Side-chain requirements of a minibinder for a PsrA repressor-like domain

A protein surface that mixes hydrocarbon with charges of both signs poses a double problem: a binder must exclude water from the nonpolar groups while compensating any charged group that it desolvates. The helices and loops of the target, a PsrA tetracyclin repressor-like C-terminal domain-containing protein from Actinomycetes, presented such a surface.

The target sequence was: MSIEQLASAFARPMVRALAAGGDELAIMRTVARVATDPPEGWGRLSAKFDRTRKDAVAVLTAKLPGVGRAELNFRTRCAAGLLNWLALAPLGAEVAGKSERQIEQLLLPVVVGALRGASNVR

The starting design, a 68-residue minibinder, was: SDDDPSDPEWQKRKVQKIVNYLSDAKGMLKLLLNEEFREELKKSIADSIAIMKMRIKEYGLDESDYLP

Co-folded model of the target and the binder:
């Protein structure tokens, strides 16, 4: 699995929700609000997200052997946080009228960047 | 800081956060079509109700303030 494939899998539920709007986006907005400061009882759903994140860290460990596991774990949390913010943001022309594919094309480089990290620039 | 577990206002806010989640979660349940996610959400709701009742008793709060 490439980093691009991983990023696409990571983003896909949010891409679908942004394209569909309405009820699906409302569901993702609620998830985003709760994920920041989860109440007691949320844990069943958060555990499902944690498994996905752990699987992603395993893929990243193989693809980025020079990056420590703690940093890769942090990157996956940042990527998830970015996706949560998109549910809450007042998105305008950036997503208006766009298909799932078009939204994914806009979002994918950002998610890949978060997971891959910056190149060493001196 | 406002993070004092012996503070009655902190305790009320802790329970109210669960109540707010239950309202949101019940709303999501009406809209959600994915069966796997629906089942996990139902279990989360049940857990949160049980925890909320436990916290109400632990903190000496009035259940009628939080449950219909």
């Amino acid at each position: 699995m490439s980093i691009e494939q991983l990023a696409s899998a990571f983003a896909r539920p949010m891409v679908r929700a942004l394209a569909a709007g309405g009820d699906e986006l409302a569901i993702m907005r609620t998830v985003a609000r709760v994920a920041t400061d989860p109440p007691e009882g949320w844990g069943r759903l958060s555990a499902k997200f944690d498994r996905t994140r752990k699987d992603a860290v395993a893929v990243l460990t193989a693809k980025l052997p020079g990056v420590g596991r703690a940093e890769l774990n942090f990157r996956t949390r940042c990527a998830a946080g970015l996706l949560n913010w998109l549910a809450l943001a007042p998105l305008g022309a950036e997503v208006a009228g766009k298909s799932e594919r078009q939204i994914e094309q806009l979002l994918l480089p950002v998610v890949v960047g978060a997971l891959r990290g910056a190149s060493n620039v001196r | 800081s406002d993070d004092d577990p012996s503070d009655p206002e902190w305790q009320k806010r802790k329970v109210q956060k669960i109540v707010n989640y239950l309202s949101d979660a019940k709303g999501m349940l009406k809209l959600l079509l994915n069966e796997e996610f629906r089942e996990e959400l139902k279990k989360s709701i049940a857990d949160s109700i049980a925890i909320m009742k436990m916290r109400i008793k632990e903190y000496g709060l009035d259940e009628s303030d939080y449950l219909p």

All structures and effects on binding came from calculation rather than experiment. Each mutant was made from, and compared with, the best design up to that point, termed the current lead. The first lead was the starting design, which could not be placed reliably on the target.

The first mutant, M28Y+E36Q+K43F, was predicted to be deleterious. It put an aromatic ring on each of the binder's two helices and removed two charges from helix 2. Neither design had a dependable binding mode, so contacts could not explain the difference.

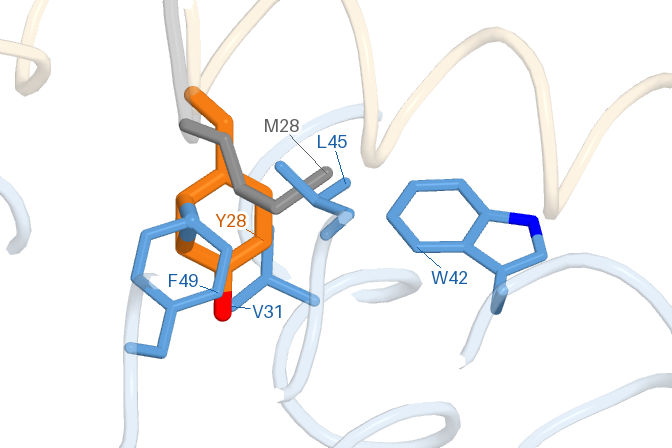
M28Y near target Val31, Trp42, Leu45 and Phe49 (blue), with the old side chain in gray, the new one in orange and the old binder laid onto the new pose. In every panel, a dashed line is a polar contact in that particular model; the text follows the consensus of the predictions, so the two can differ.

S48T, in helix 2, was computed to be unfavorable. The β-branched threonine kept the hydroxyl and added a methyl group, but the complex remained too uncertain to interpret.

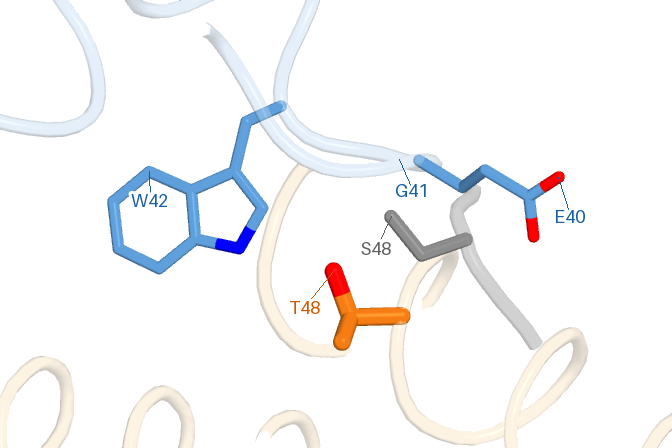
S48T beside target Glu40, Gly41 and Trp42.

For I18N+M28G+R55H, the predicted effect was deleterious. Helix 1 lost two hydrophobic side chains and helix 2 lost an arginine. Glycine may have loosened the first helix, although there were again no trustworthy contacts to examine.

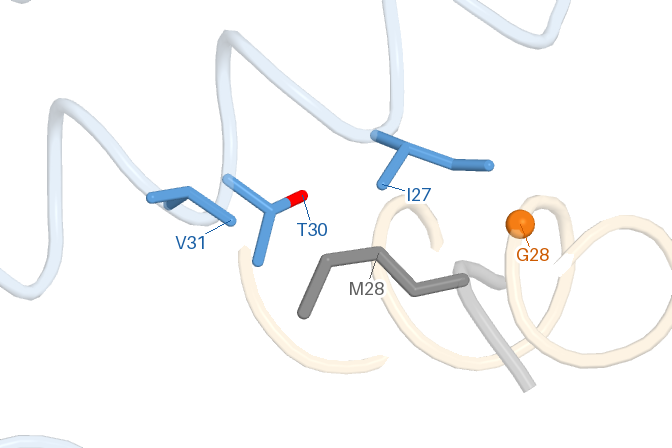
M28G with target Ile27, Thr30 and Val31.

E36W was computed to be unfavorable as well. Exchanging a helix 2 carboxylate for a bulky indole left the binding mode unresolved, and the starting design remained the current lead.

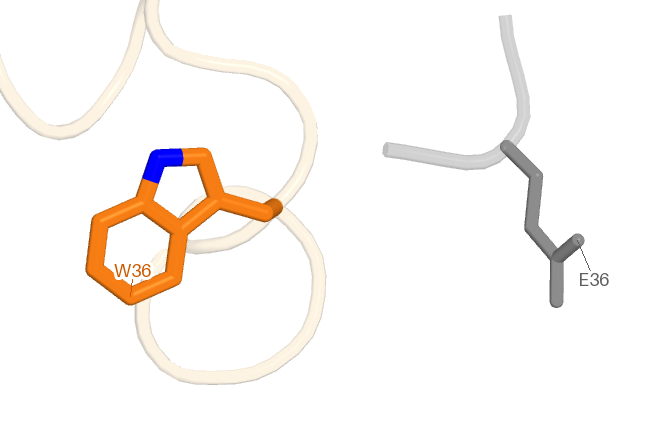
E36W, with the old binder laid onto the new pose and no target residue near enough to draw.

L31R+L32S+D47E was predicted to be strongly beneficial, and a defined interface emerged. In helix 1, Arg31 lay against target Asp23, Ala26 and Ile27 and formed a salt bridge with Asp23. Arginine plausibly suited this spot because its methylene groups could cover nonpolar surface while its tip paired with the acid. In helix 2, Glu47 paired with target Arg44, whereas Ser32, in the connecting loop, only grazed target Ile27. The two ion pairs may have fixed the binder's orientation, but the contributions could not be separated. All three edits were carried forward.

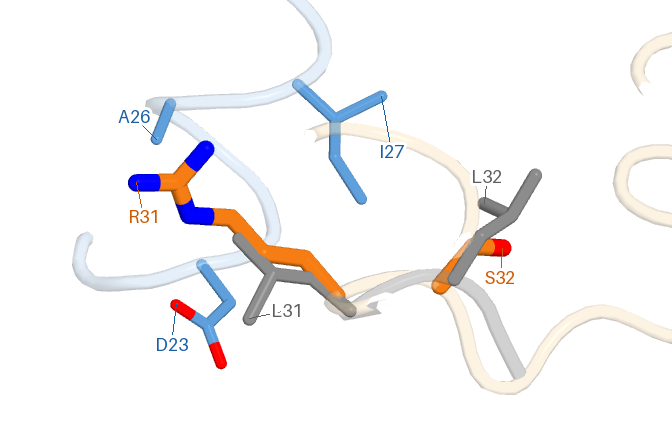
L31R+L32S beside target Asp23, Ala26 and Ile27.

K14R+D24F+I51P was computed to be highly unfavorable, with no reliable placement remaining. In the current lead, Asp24 of helix 1 had contacted target Thr30 and paired with target Arg33, while Ile51 of helix 2 had rested on target Glu40, which binder Lys14 only brushed. Both the missing acid and a proline within a helix were plausible causes.

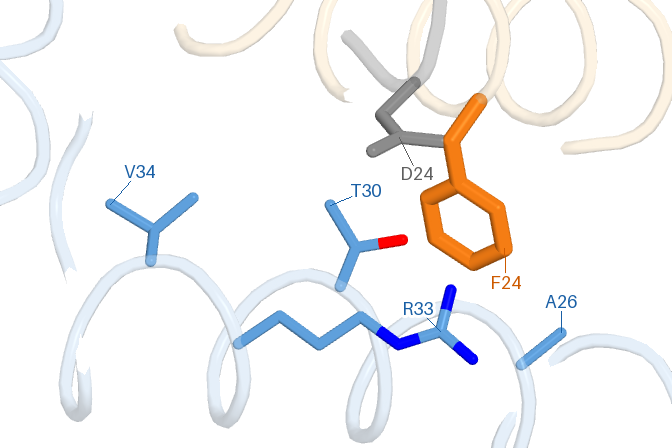
D24F among target Ala26, Thr30, Arg33 and Val34.

The single edit K14H was predicted to be beneficial. Where lysine in helix 1 had made only glancing contact with target Glu40, histidine formed a hydrogen bond to it. The shorter, more rigid side chain probably held its polar group in place more easily. His14 joined the current lead.

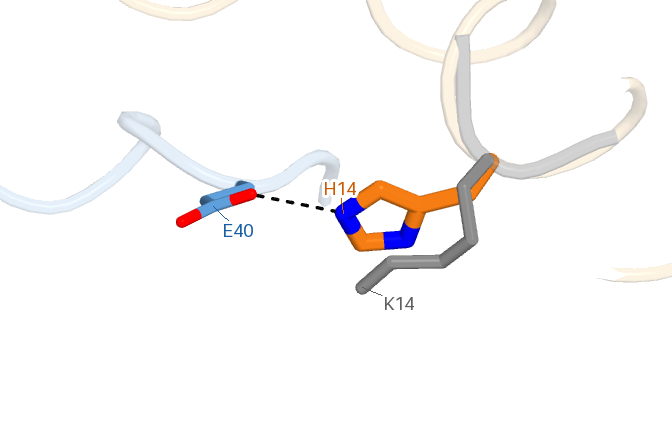
K14H next to target Glu40.

S44R was computed to be markedly unfavorable. Ser44, in binder helix 2, had sat against target Arg44 and Leu45, and the mutant no longer adopted a credible pose. A long cation here probably crowded the interface, repelled the target arginine, or both.

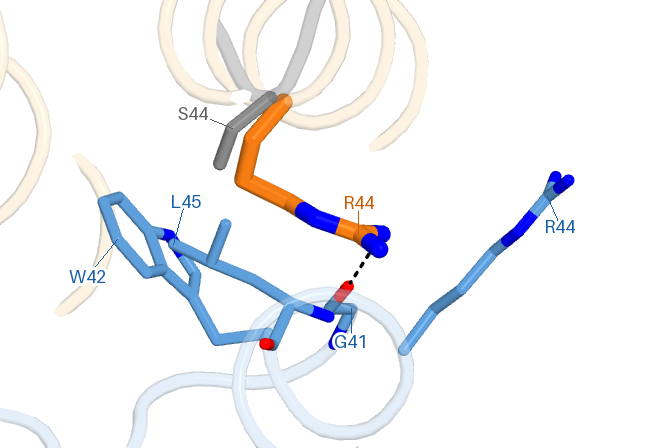
S44R with target Gly41, Trp42, Arg44 and Leu45.

The prediction for R31F was strongly deleterious. Binder Arg31 had touched target Ile27 and paired with target Asp23; with phenylalanine, the binding mode became uncertain. Since the starting design, with leucine here, had also lacked a defined pose, hydrophobic contact alone seemed insufficient at this position.

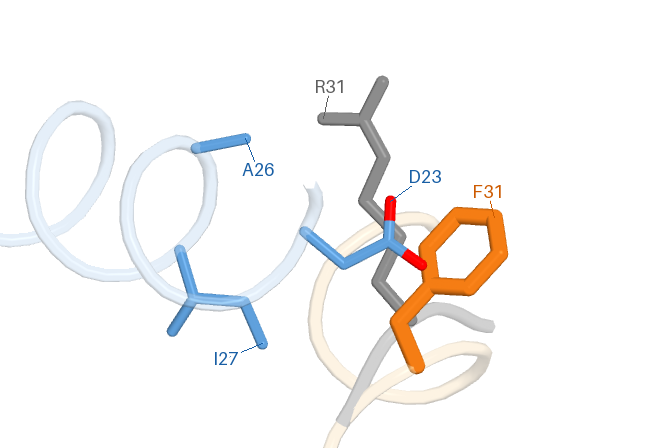
R31F facing target Asp23, Ala26 and Ile27.

H14N+I18K+M28S was computed to be very unfavorable and left the complex undefined. Binder Met28, in helix 1, had covered target Ile27, Thr30 and Val31, a largely nonpolar patch for which serine was probably too small and polar. However, the mutant also replaced the histidine bonded to target Glu40 and put a charge where binder Ile18 had skimmed target Pro39 and Glu40, so no single edit could be blamed.

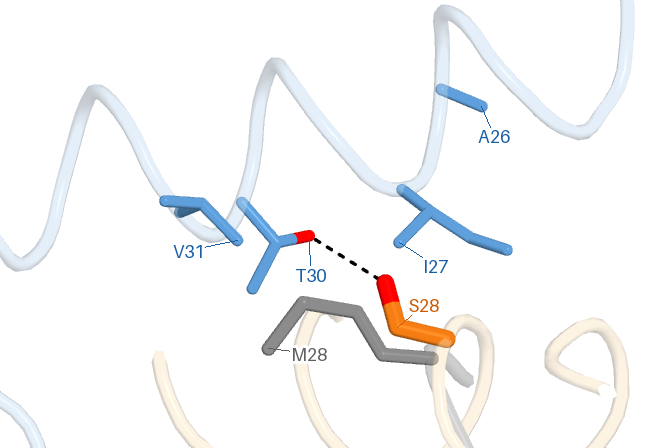
M28S near target Ala26, Ile27, Thr30 and Val31.

With K17I+D24S+R31N, the predicted effect was severely deleterious. Binder Lys17, Asp24 and Arg31 had formed salt bridges with target Asp37, Arg33 and Asp23, respectively. Once all three were neutral, no dependable pose remained, suggesting that the alternating charges kept helix 1 in register with the target.

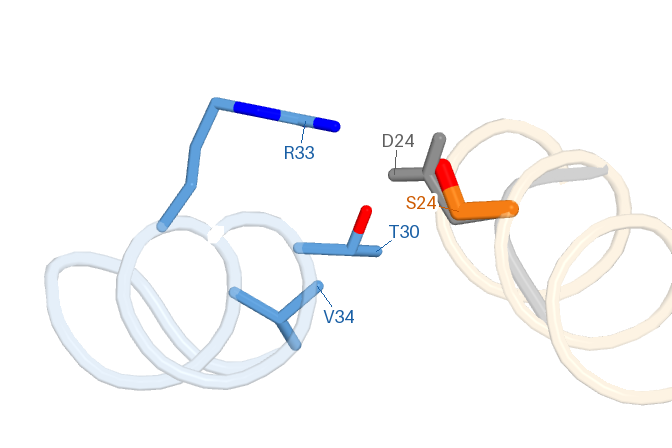
D24S with target Thr30, Arg33 and Val34, the mutant laid onto the earlier design's pose.

R31F+S32N+E36Y was computed to be strongly unfavorable, and the binder could not be positioned with confidence. The edits removed the charges that had paired binder Arg31 with target Asp23 and binder Glu36 with target Lys48, and replaced the serine lightly touching target Ile27. R31F had done comparable harm alone, so the roles of the other two edits remained unknown.

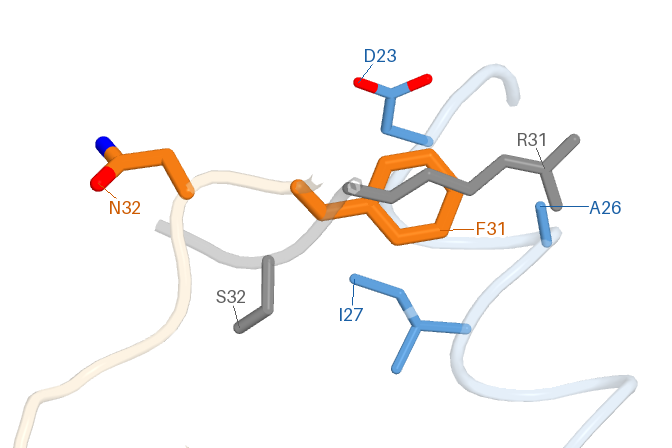
R31F+S32N beside target Asp23, Ala26 and Ile27.

D3E+D24L+E47D was predicted to be highly deleterious, although a defined complex survived. Binder Leu24 lay against target Thr30 and Arg33 but could not reproduce the aspartate's salt bridge. The shorter Asp47 kept its ion pair with target Arg44 but no longer packed against it. That arginine also lost its salt bridge to binder Glu40, along with the presumably repulsive proximity of binder Lys43. Binder position 3, in a loop, made no persistent target contact in either form. Poorer pairing with the two target arginines was thus the likeliest explanation.

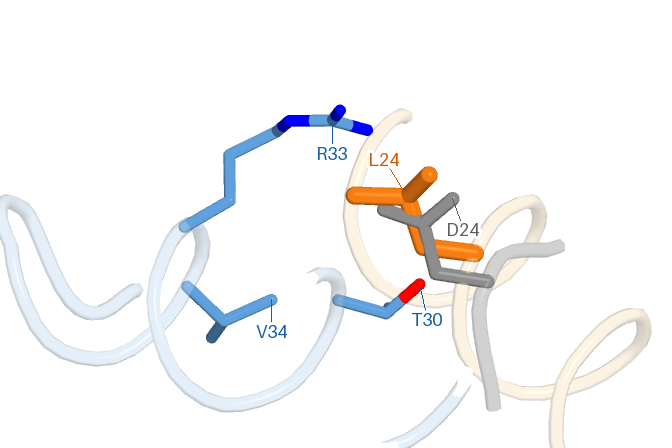
D24L with target Thr30, Arg33 and Val34.

Y21F+S48N+M52A was computed to be favorable. In helix 1, Phe21 retained the tyrosine's contacts with target Val34, Pro39, Trp42 and Leu45, a hydrophobic cluster that apparently had no need of a hydroxyl. Binder Ser48 had scarcely reached target Gly41, whereas the longer Asn48 lay against it and hydrogen-bonded to its backbone. Position 52 of helix 2 had no lasting target contact before or after. Elsewhere, binder Asp24 gained contact with target Val34, and binder Leu41 with target Leu45, suggesting a closer fit. The three edits were kept together, their individual effects unresolved.

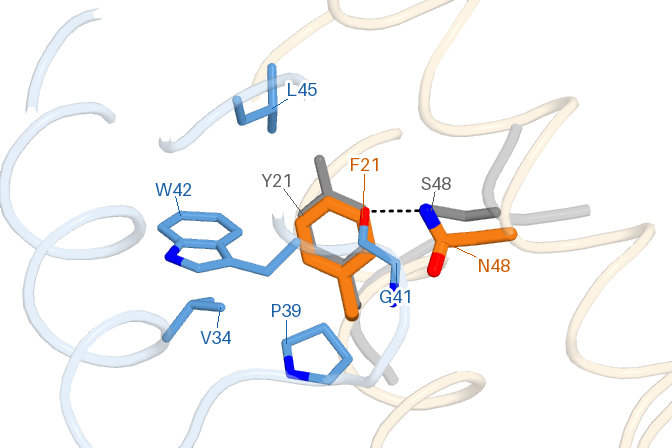
Y21F+S48N among target Val34, Pro39, Gly41, Trp42 and Leu45.

I51P alone was predicted to be strongly deleterious. The isoleucine had leaned on target Glu40, and without it the pose became unreliable. Proline lacks the amide hydrogen needed for helical hydrogen bonding, so it may have distorted helix 2 besides removing that contact.

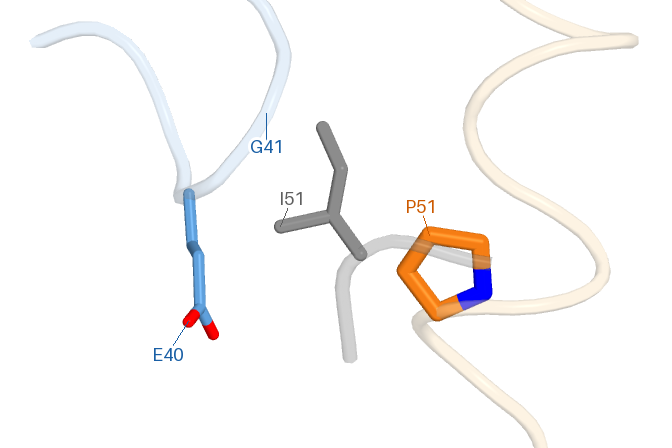
I51P near target Glu40 and Gly41.

K17R+R31F+E40Y was computed to be very unfavorable, with no well-defined complex. Binder Lys17 had run along target Asp37, Pro38 and Pro39, pairing with the aspartate; arginine preserved its charge but altered its shape. The other edits removed the binder's partner for target Asp23 and one of its partners for target Arg44. Because R31F might have sufficed, the mutant revealed little about arginine at position 17.

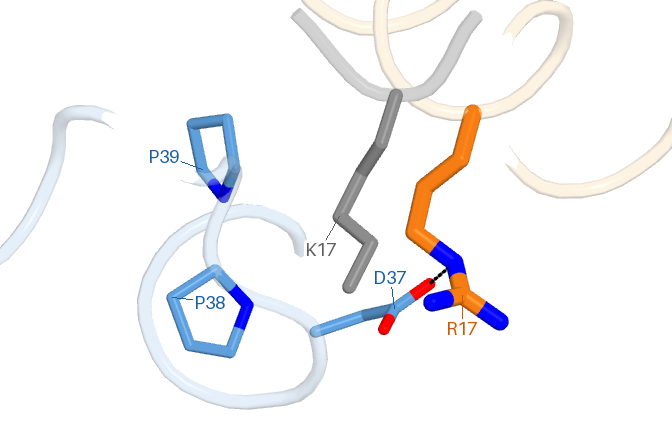
K17R alongside target Asp37, Pro38 and Pro39.

The best design overall therefore carried K14H+Y21F+L31R+L32S+D47E+S48N+M52A. Together these edits were predicted to be strongly beneficial relative to the start, and the interface was modelled with confidence.

Its sequence was: SDDDPSDPEWQKRHVQKIVNFLSDAKGMLKRSLNEEFREELKKSIAENIAIAKMRIKEYGLDESDYLP

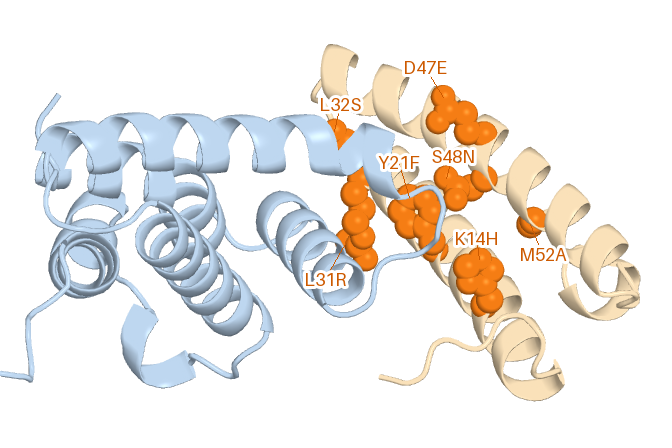
The final complex, with the target in pale blue, the binder in pale orange and side chains differing from the start as orange spheres.

Overall, the predictions favored a nonpolar center bordered by matched charges. In the center, an aromatic ring at binder position 21 met target Val34, Pro39, Trp42 and Leu45, and binder Met28 covered target Ile27, Thr30 and Val31, with binder Phe37 and Leu41 extending the hydrophobic contact. Along helix 1, the preferred pattern was a cation at 17, an acid at 24 and arginine at 31, opposite target Asp37, Arg33 and Asp23. On helix 2, glutamates at 40 and 47 engaged target Arg44. Binder His14, Ile51 and Arg55 gathered around target Glu40, and binder Asn48 reached the backbone of target Gly41. Single edits argued against phenylalanine at binder position 31, arginine in place of the small serine at 44, and proline at 51. Combined edits suggested, less directly, that the acid at 24 and the long hydrophobic side chain at 28 should be preserved.